Biochemist: The target is a PqqD family protein from Bacteroidaceae: MKKQFNLLDTVPVCAEIVRTEWEDECAVLILPRFRKAWMQRWLVPKALSREVRIPLEEHGSAVWRLVDGHRTVGEIIGLMEPHFGADKNYASRVAAYIVQLQRDGFIRLLARKEGEDV

The starting minibinder is: MKSYREFLEREYRFYKKAAEETMEEIKKLEEEAKEGSEEAKKKLGMAIALFIEISSTYLKIKKKLEMMQ

Folding the sequences together gives this model.
Amino acid sequence: MKKQFNLLDTVPVCAEIVRTEWEDECAVLILPRFRKAWMQRWLVPKALSREVRIPLEEHGSAVWRLVDGHRTVGEIIGLMEPHFGADKNYASRVAAYIVQLQRDGFIRLLARKEGEDV
Amino acid sequence: MKSYREFLEREYRFYKKAAEETMEEIKKLEEEAKEGSEEAKKKLGMAIALFIEISSTYLKIKKKLEMMQ
């Protein structure tokens, strides 16, 4: 990598393949089972549904609601403070969760100052 | 709602079952291919690729569950 990234300055955005449904305050992430189209069309095995429906817990859903492609990770952490006021480790937990979302392919992390600023 | 760990545990069981189903399909296609079916020979390669994808995902889920302990 030619540039150093600070996680707090990155902007998470939902991956294009992820669809979000809300069941009250909890998000359900919906993705295709297989990335390859022919595998997605083949009906073997019967044990697997065609879509993966991934439920997020209440705190994870609160983070997910703040992922809008405009907020930095630092801004998301700041907005989560009312939910975790007494937990002095909440910032690191939220950051770790966001990294996990990126590792699982549910979000992309964008550099805030990349490209064509006007 | 149920925890992400419980979701992974269910997916782990579903993928195990799916791997078994796909292996049974492979065995069926191997027999049909031995009997001369050209369609079975073609499908066998696809079934093997599917089994590899399912098994890879199964192992990724197992690793995630072990890391969450």
């Amino acid at each position: 990598m030619k540039k150093q990234f600070n996680l707090l300055d990155t902007v998470p955005v939902c991956a294009e393949i992820v669809r979000t449904e809300w069941e009250d305050e909890c998000a359900v992430l919906i993705l295709p089972r297989f990335r390859k189209a022919w595998m997605q069309r083949w009906l073997v095995p019967k044990a697997l549904s065609r879509e993966v429906r991934i439920p997020l817990e209440e705190h994870g859903s609160a983070v997910w609601r703040l992922v809008d492609g405009h907020r930095t990770v630092g801004e998301i952490i700041g907005l989560m403070e009312p939910h975790f006021g007494a937990d002095k480790n909440y910032a690191s937990r939220v950051a770790a969760y966001i990294v996990q979302l990126q590792r699982d392919g549910f979000i992309r992390l964008l550099a805030r100052k990349e490209g064509e600023d006007v | 709602m149920k925890s992400y760990r419980e979701f992974l545990e269910r997916e782990y069981r579903f993928y195990k079952k799916a791997a078994e189903e796909t292996m049974e399909e492979i065995k069926k296609l191997e027999e049909e291919a031995k009997e001369g079916s050209e369609e079975a020979k073609k499908k066998l390669g696809m079934a093997i690729a599917l089994f590899i994808e399912i098994s890879s995902t199964y192992l990724k889920i197992k690793k995630k569950l072990e890391m969450m302990q």

Structural biologist: Every structure here, and every gain, loss or tie in binding, is computed rather than measured.

Biochemist: The first trial is F7A, in the binder's first helix, where the phenylalanine rests against the target's V52, I54 and P55. Would ordering it give me a better binder?

Structural biologist: No, a far worse one is predicted, so the starting sequence remains the working design. The variant has no reliable placement on the target. Alanine probably leaves bare a hydrophobic patch that the ring covers.

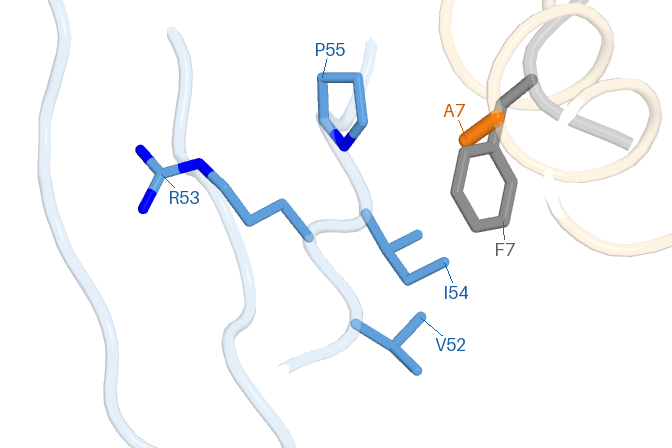
F7A beside target V52, R53, I54 and P55, with the old side chain gray, the new one orange and target residues blue. Here and below, any dashes link polar atoms that lie close in one sampled model; some don't hold up in repeat predictions, and the text doesn't count them.

Biochemist: Next come E21K and K64H together. Binder E21 lies against the target's P45, K46 and A47, hydrogen bonding to the backbone of the last two. K64, in the binder's second helix, forms a salt bridge with target D104. Does the pair hurt binding?

Structural biologist: Yes, predicted binding suffers badly, and no dependable bound arrangement emerges. Lysine cannot accept hydrogen bonds as glutamate does, and a mostly neutral histidine is a poor salt bridge partner. Either swap could be responsible.

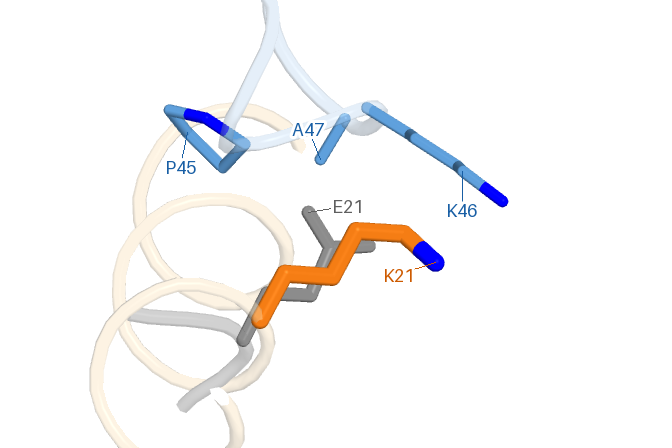
E21K, laid onto the earlier design's pose, near target P45, K46 and A47.

Biochemist: I only have budget for variants that improve binding. Does E53K qualify? That second-helix glutamate leans on the target's F34 and M39.

Structural biologist: It doesn't; predicted binding goes down. Lysine reaches the same partners, but contacts shift elsewhere, with binder Y4, Y15 and A18 losing target I54, L48 and P45, respectively. Reversing the charge may change how the helices sit, though the local contacts don't explain the loss.

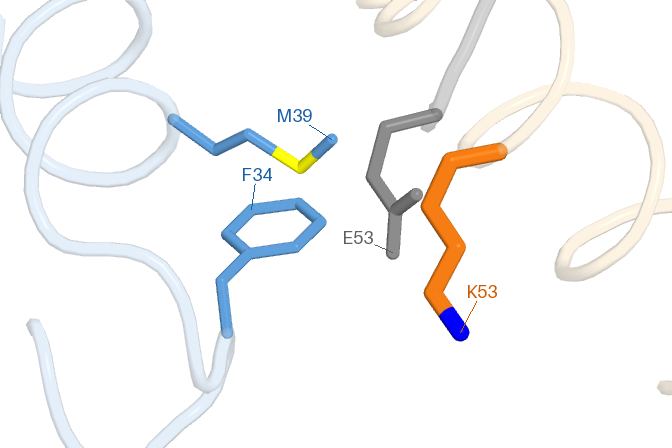
E53K with target F34 and M39.

Biochemist: E11, in the binder's first helix, makes a salt bridge with target R33. Would E11T be a better binder to order?

Structural biologist: No, it is predicted to be much worse, and where it would sit becomes uncertain. Threonine is short and uncharged, so the likely cause is losing the charge pair with that arginine.

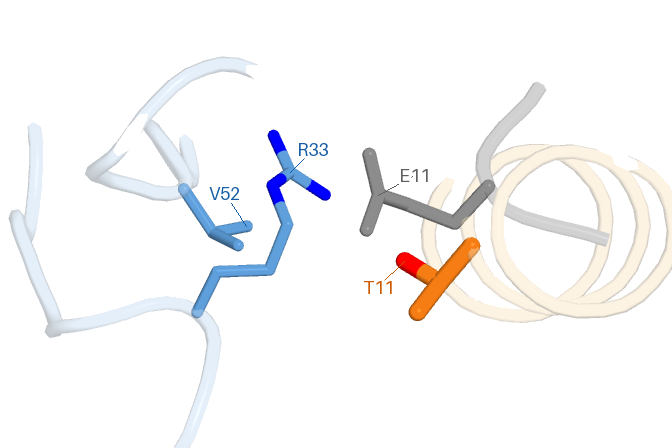
E11T with target R33 and V52.

Biochemist: Another trial combines F7M and E21R, changing the binder's ring on target V52, I54 and P55 and its glutamate on the target's P45 to A47 loop. Does that hurt?

Structural biologist: Yes, computed binding falls sharply, leaving no trustworthy pose. Methionine may fit the patch less well than a flat ring, and arginine may not suit the loop's backbone, but this trial cannot separate the two.

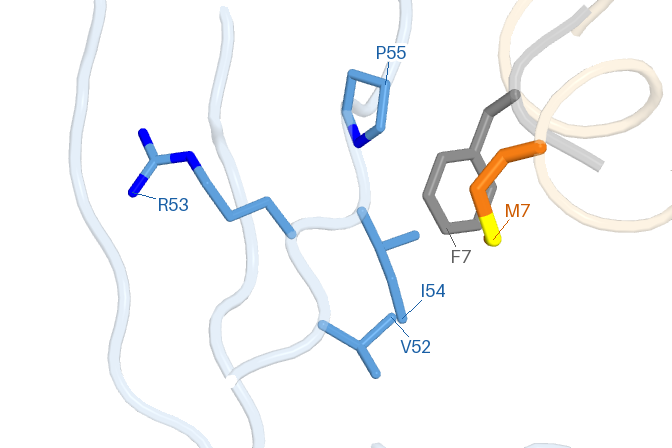
F7M with target V52, R53, I54 and P55.

Biochemist: Binder Y15, in the first helix, contacts target L48. Does Y15M earn a place in my budget?

Structural biologist: It doesn't; modelled binding weakens. Methionine still meets L48, but binder I54 loses that leucine, and binder A47 and L50 leave target W42 as binder K43 picks it up. The rigid tyrosine may help seat both helices.

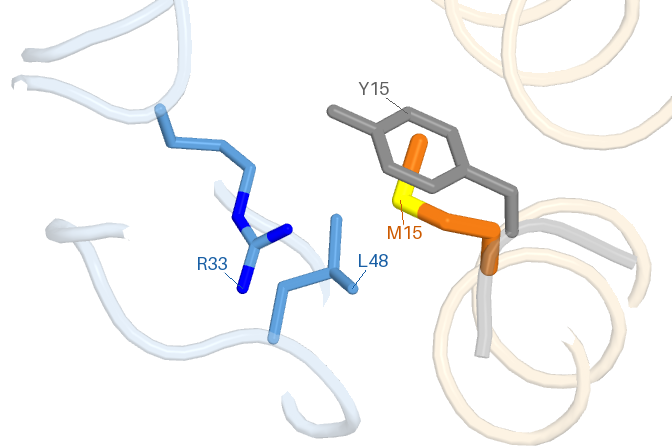
Y15M with target R33 and L48.

Biochemist: What about E21R alone, replacing the glutamate that bonds to the backbone of target K46 and A47? Would I get a better binder?

Structural biologist: No, a worse one is expected. Arginine only grazes target L43, the backbone hydrogen bonds vanish, and binder A18 loses target P45 and L48. That loop seems to want a hydrogen bond acceptor. The drop is smaller than with F7M included, suggesting that the methionine does harm of its own.

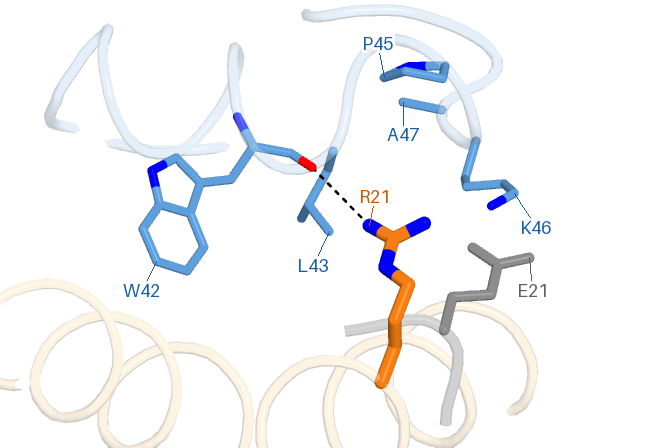
E21R with target W42, L43, P45, K46 and A47.

Biochemist: F14, in the binder's first helix, only brushes the target's A47 and L48. Does F14D hurt binding?

Structural biologist: No, it is predicted to help, and F14D joins the working design. Aspartate touches those residues just as lightly. Binder L50 gains target P45, while binder Y4, I54 and K64 lose target I54, L48 and D104, respectively. These contacts don't explain the gain. Possibly a negative charge suits the neighborhood of target R33 and K46 better than an underused ring does.

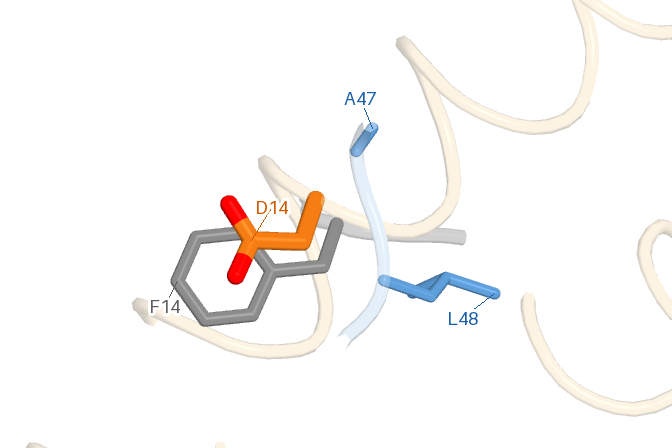
F14D with target A47 and L48.

Biochemist: E11Q puts an amide in place of the binder's salt bridge partner for target R33. Does it qualify as an improvement?

Structural biologist: It doesn't; predicted binding drops. Glutamine still hydrogen bonds to R33, but the salt bridge is gone. Since the two side chains are nearly the same size, the charge itself appears to matter, which also fits the threonine result.

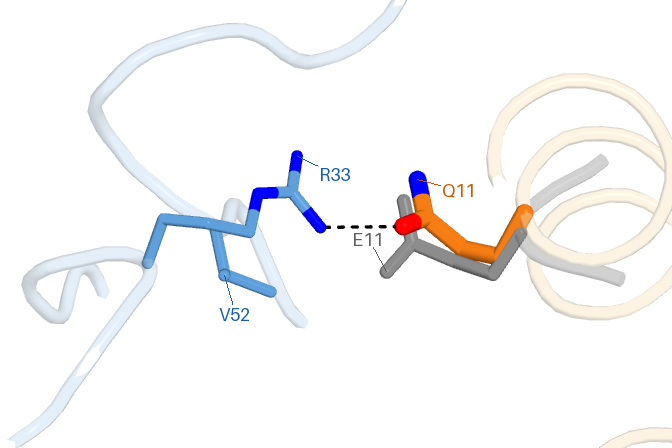
E11Q with target R33 and V52.

Biochemist: Binder E21 now lies against target P45 and K46, still bonding to the backbone of K46 and A47. Would ordering E21V improve on what I have?

Structural biologist: No, the prediction is a worse binder. Valine scarcely reaches P45, and binder L50 and I54 lose that proline too. Binder Y15 loses a hydrogen bond to target R33, although binder D14 settles against target A47. Like lysine and arginine, valine has no side-chain acceptor, which is probably what holds this loop.

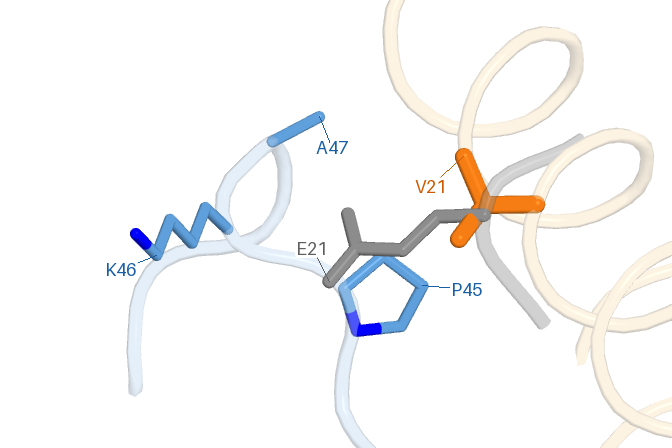
E21V with target P45, K46 and A47.

Biochemist: Q69, the binder's C-terminal residue, has no lasting contact with the target. Does Q69N hurt?

Structural biologist: No, computed binding is essentially unchanged, and the working design keeps Q69. Asparagine finds no partner either, as one might expect for a similar side chain away from the interface.

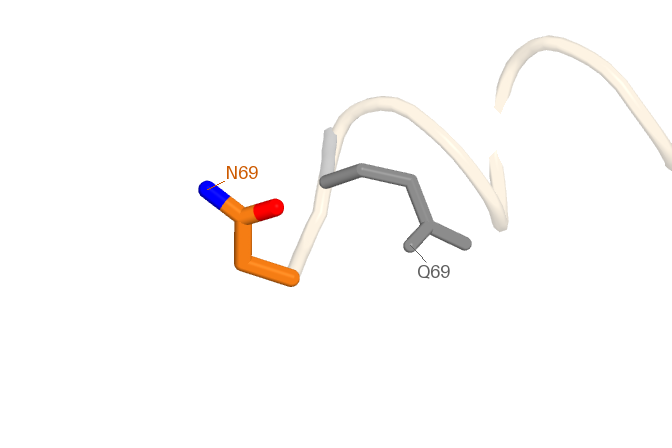
Q69N, with no target residue close enough to draw.

Biochemist: At the binder's other end, K2 sits in a loop and also lacks a steady partner. Is K2L worth my budget?

Structural biologist: It is; predicted binding goes up, and K2L is carried forward. Leucine itself only skims target P55, but binder M1 gains target E23 and V28, and binder Y4 gains target E57. The benefit may be indirect, with the swap helping the N-terminus settle against the target's strands.

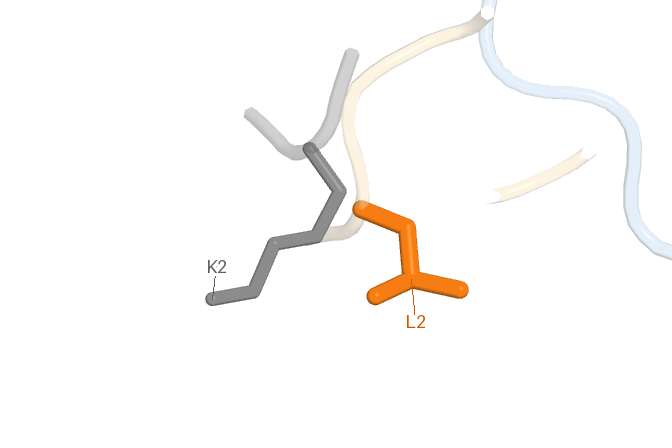
K2L, with no target residue near enough to show.

Biochemist: Binder Y4, early in the first helix, now touches target I54 and E57. Would Y4F give me a better binder?

Structural biologist: No, an equivalent one by prediction, so Y4 stays. Phenylalanine keeps I54 but gives up E57, and binder L50 loses target L43. The hydroxyl apparently adds little overall.

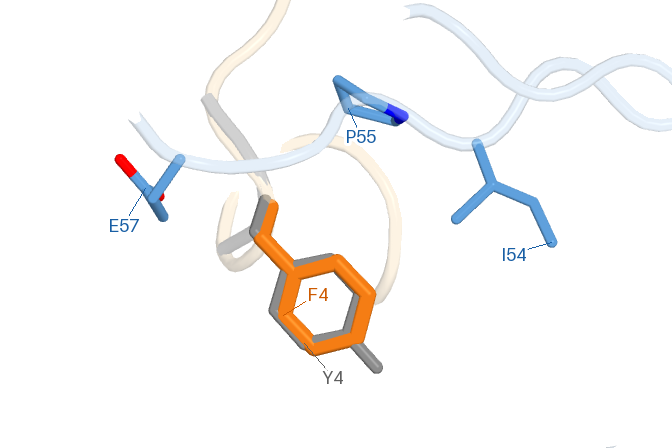
Y4F with target I54, P55 and E57.

Biochemist: A19Q and A47Y come together, one in each binder helix. Neither alanine consistently touches the target in the working design. Do these swaps hurt binding?

Structural biologist: No, they help in the prediction, and both enter the working design. Binder Y47 lies against target L43, while Q19 has no regular partner. Binder K43 loses target W42, and binder L50 loses target P45. The larger tyrosine plausibly adds hydrophobic contact, but neither swap is tried alone, so the credit belongs to the pair.

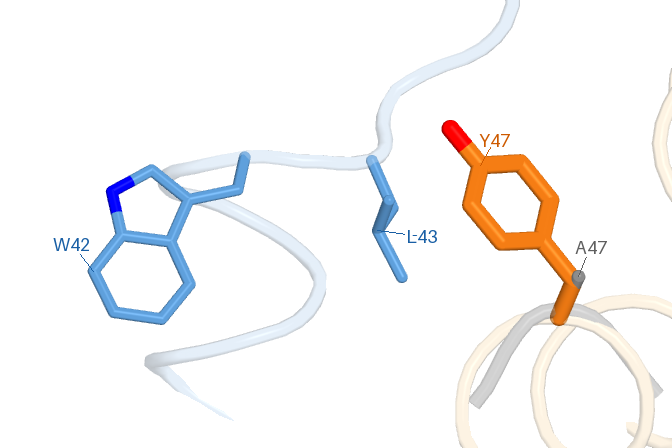
A47Y with target W42 and L43.

Biochemist: A49, in the binder's second helix, sits against target W38. Does A49E qualify for the budget?

Structural biologist: It doesn't; modelled binding is flat, and A49 stays. Glutamate keeps W38, adds target M39 and forms a salt bridge with target K36. The cost of stripping water from the charges may cancel what those contacts offer.

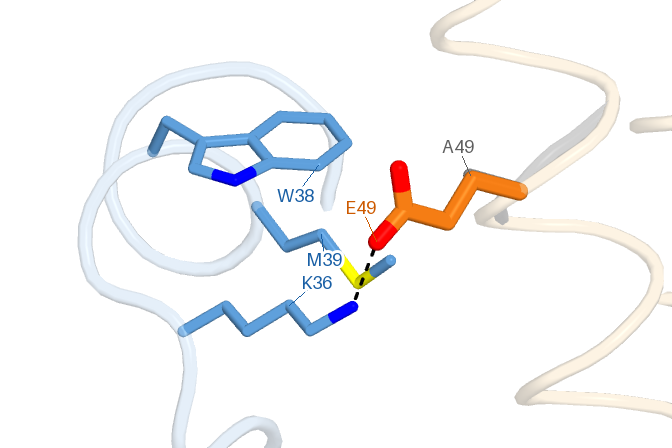
A49E with target K36, W38 and M39.

Biochemist: Binder K17, in the first helix, makes only glancing contact with target A47. Does K17L hurt?

Structural biologist: No, predicted binding is about the same, so the swap is left out. Leucine hardly touches A47 either, and the position is probably too peripheral for a hydrophobic side chain to pay off.

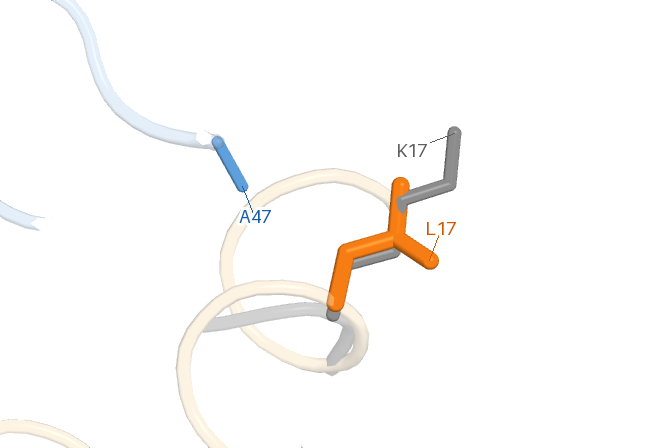
K17L with target A47.

Biochemist: Which design comes out best overall?

Structural biologist: The one carrying K2L, F14D, A19Q and A47Y. It is predicted to bind far better than the starting design, with a confidently modelled interface. Its sequence is: MLSYREFLEREYRDYKKAQEETMEEIKKLEEEAKEGSEEAKKKLGMYIALFIEISSTYLKIKKKLEMMQ

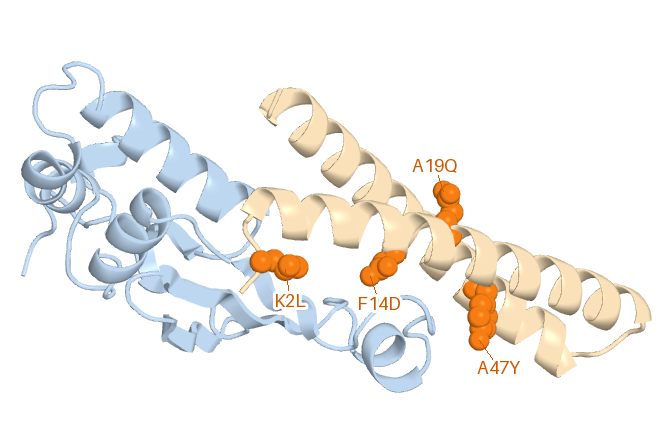
The whole final complex, with the target pale blue, the binder pale orange and side chains that differ from the start as orange spheres.

Biochemist: So what does this target want from a binder?

Structural biologist: The predictions favor three anchors on the binder's first helix: phenylalanine at 7 over the target's V52 to P55 strand, glutamate at 11 paired with target R33, and glutamate at 21 bonding to the backbone of target K46 and A47. They also prefer tyrosine to methionine at 15, beside target R33 and L48.

On the binder's second helix, M46, Y47, A49, L50 and I54 cover the target's hydrophobic F34, W38, M39 and L43, though most of these positions go untested individually. Glutamate is favored over lysine at binder position 53. Binder K64 pairs with target D104 in the final model, but its own worth is unresolved.

The predicted gains come at the edges of the interface, from aspartate at 14, leucine at 2, and tyrosine at 47 together with glutamine at 19. An extra salt bridge, as at 49, need not help. Avoid shrinking the ring at 7, removing the charge at 11, or putting a positive or hydrophobic side chain at 21.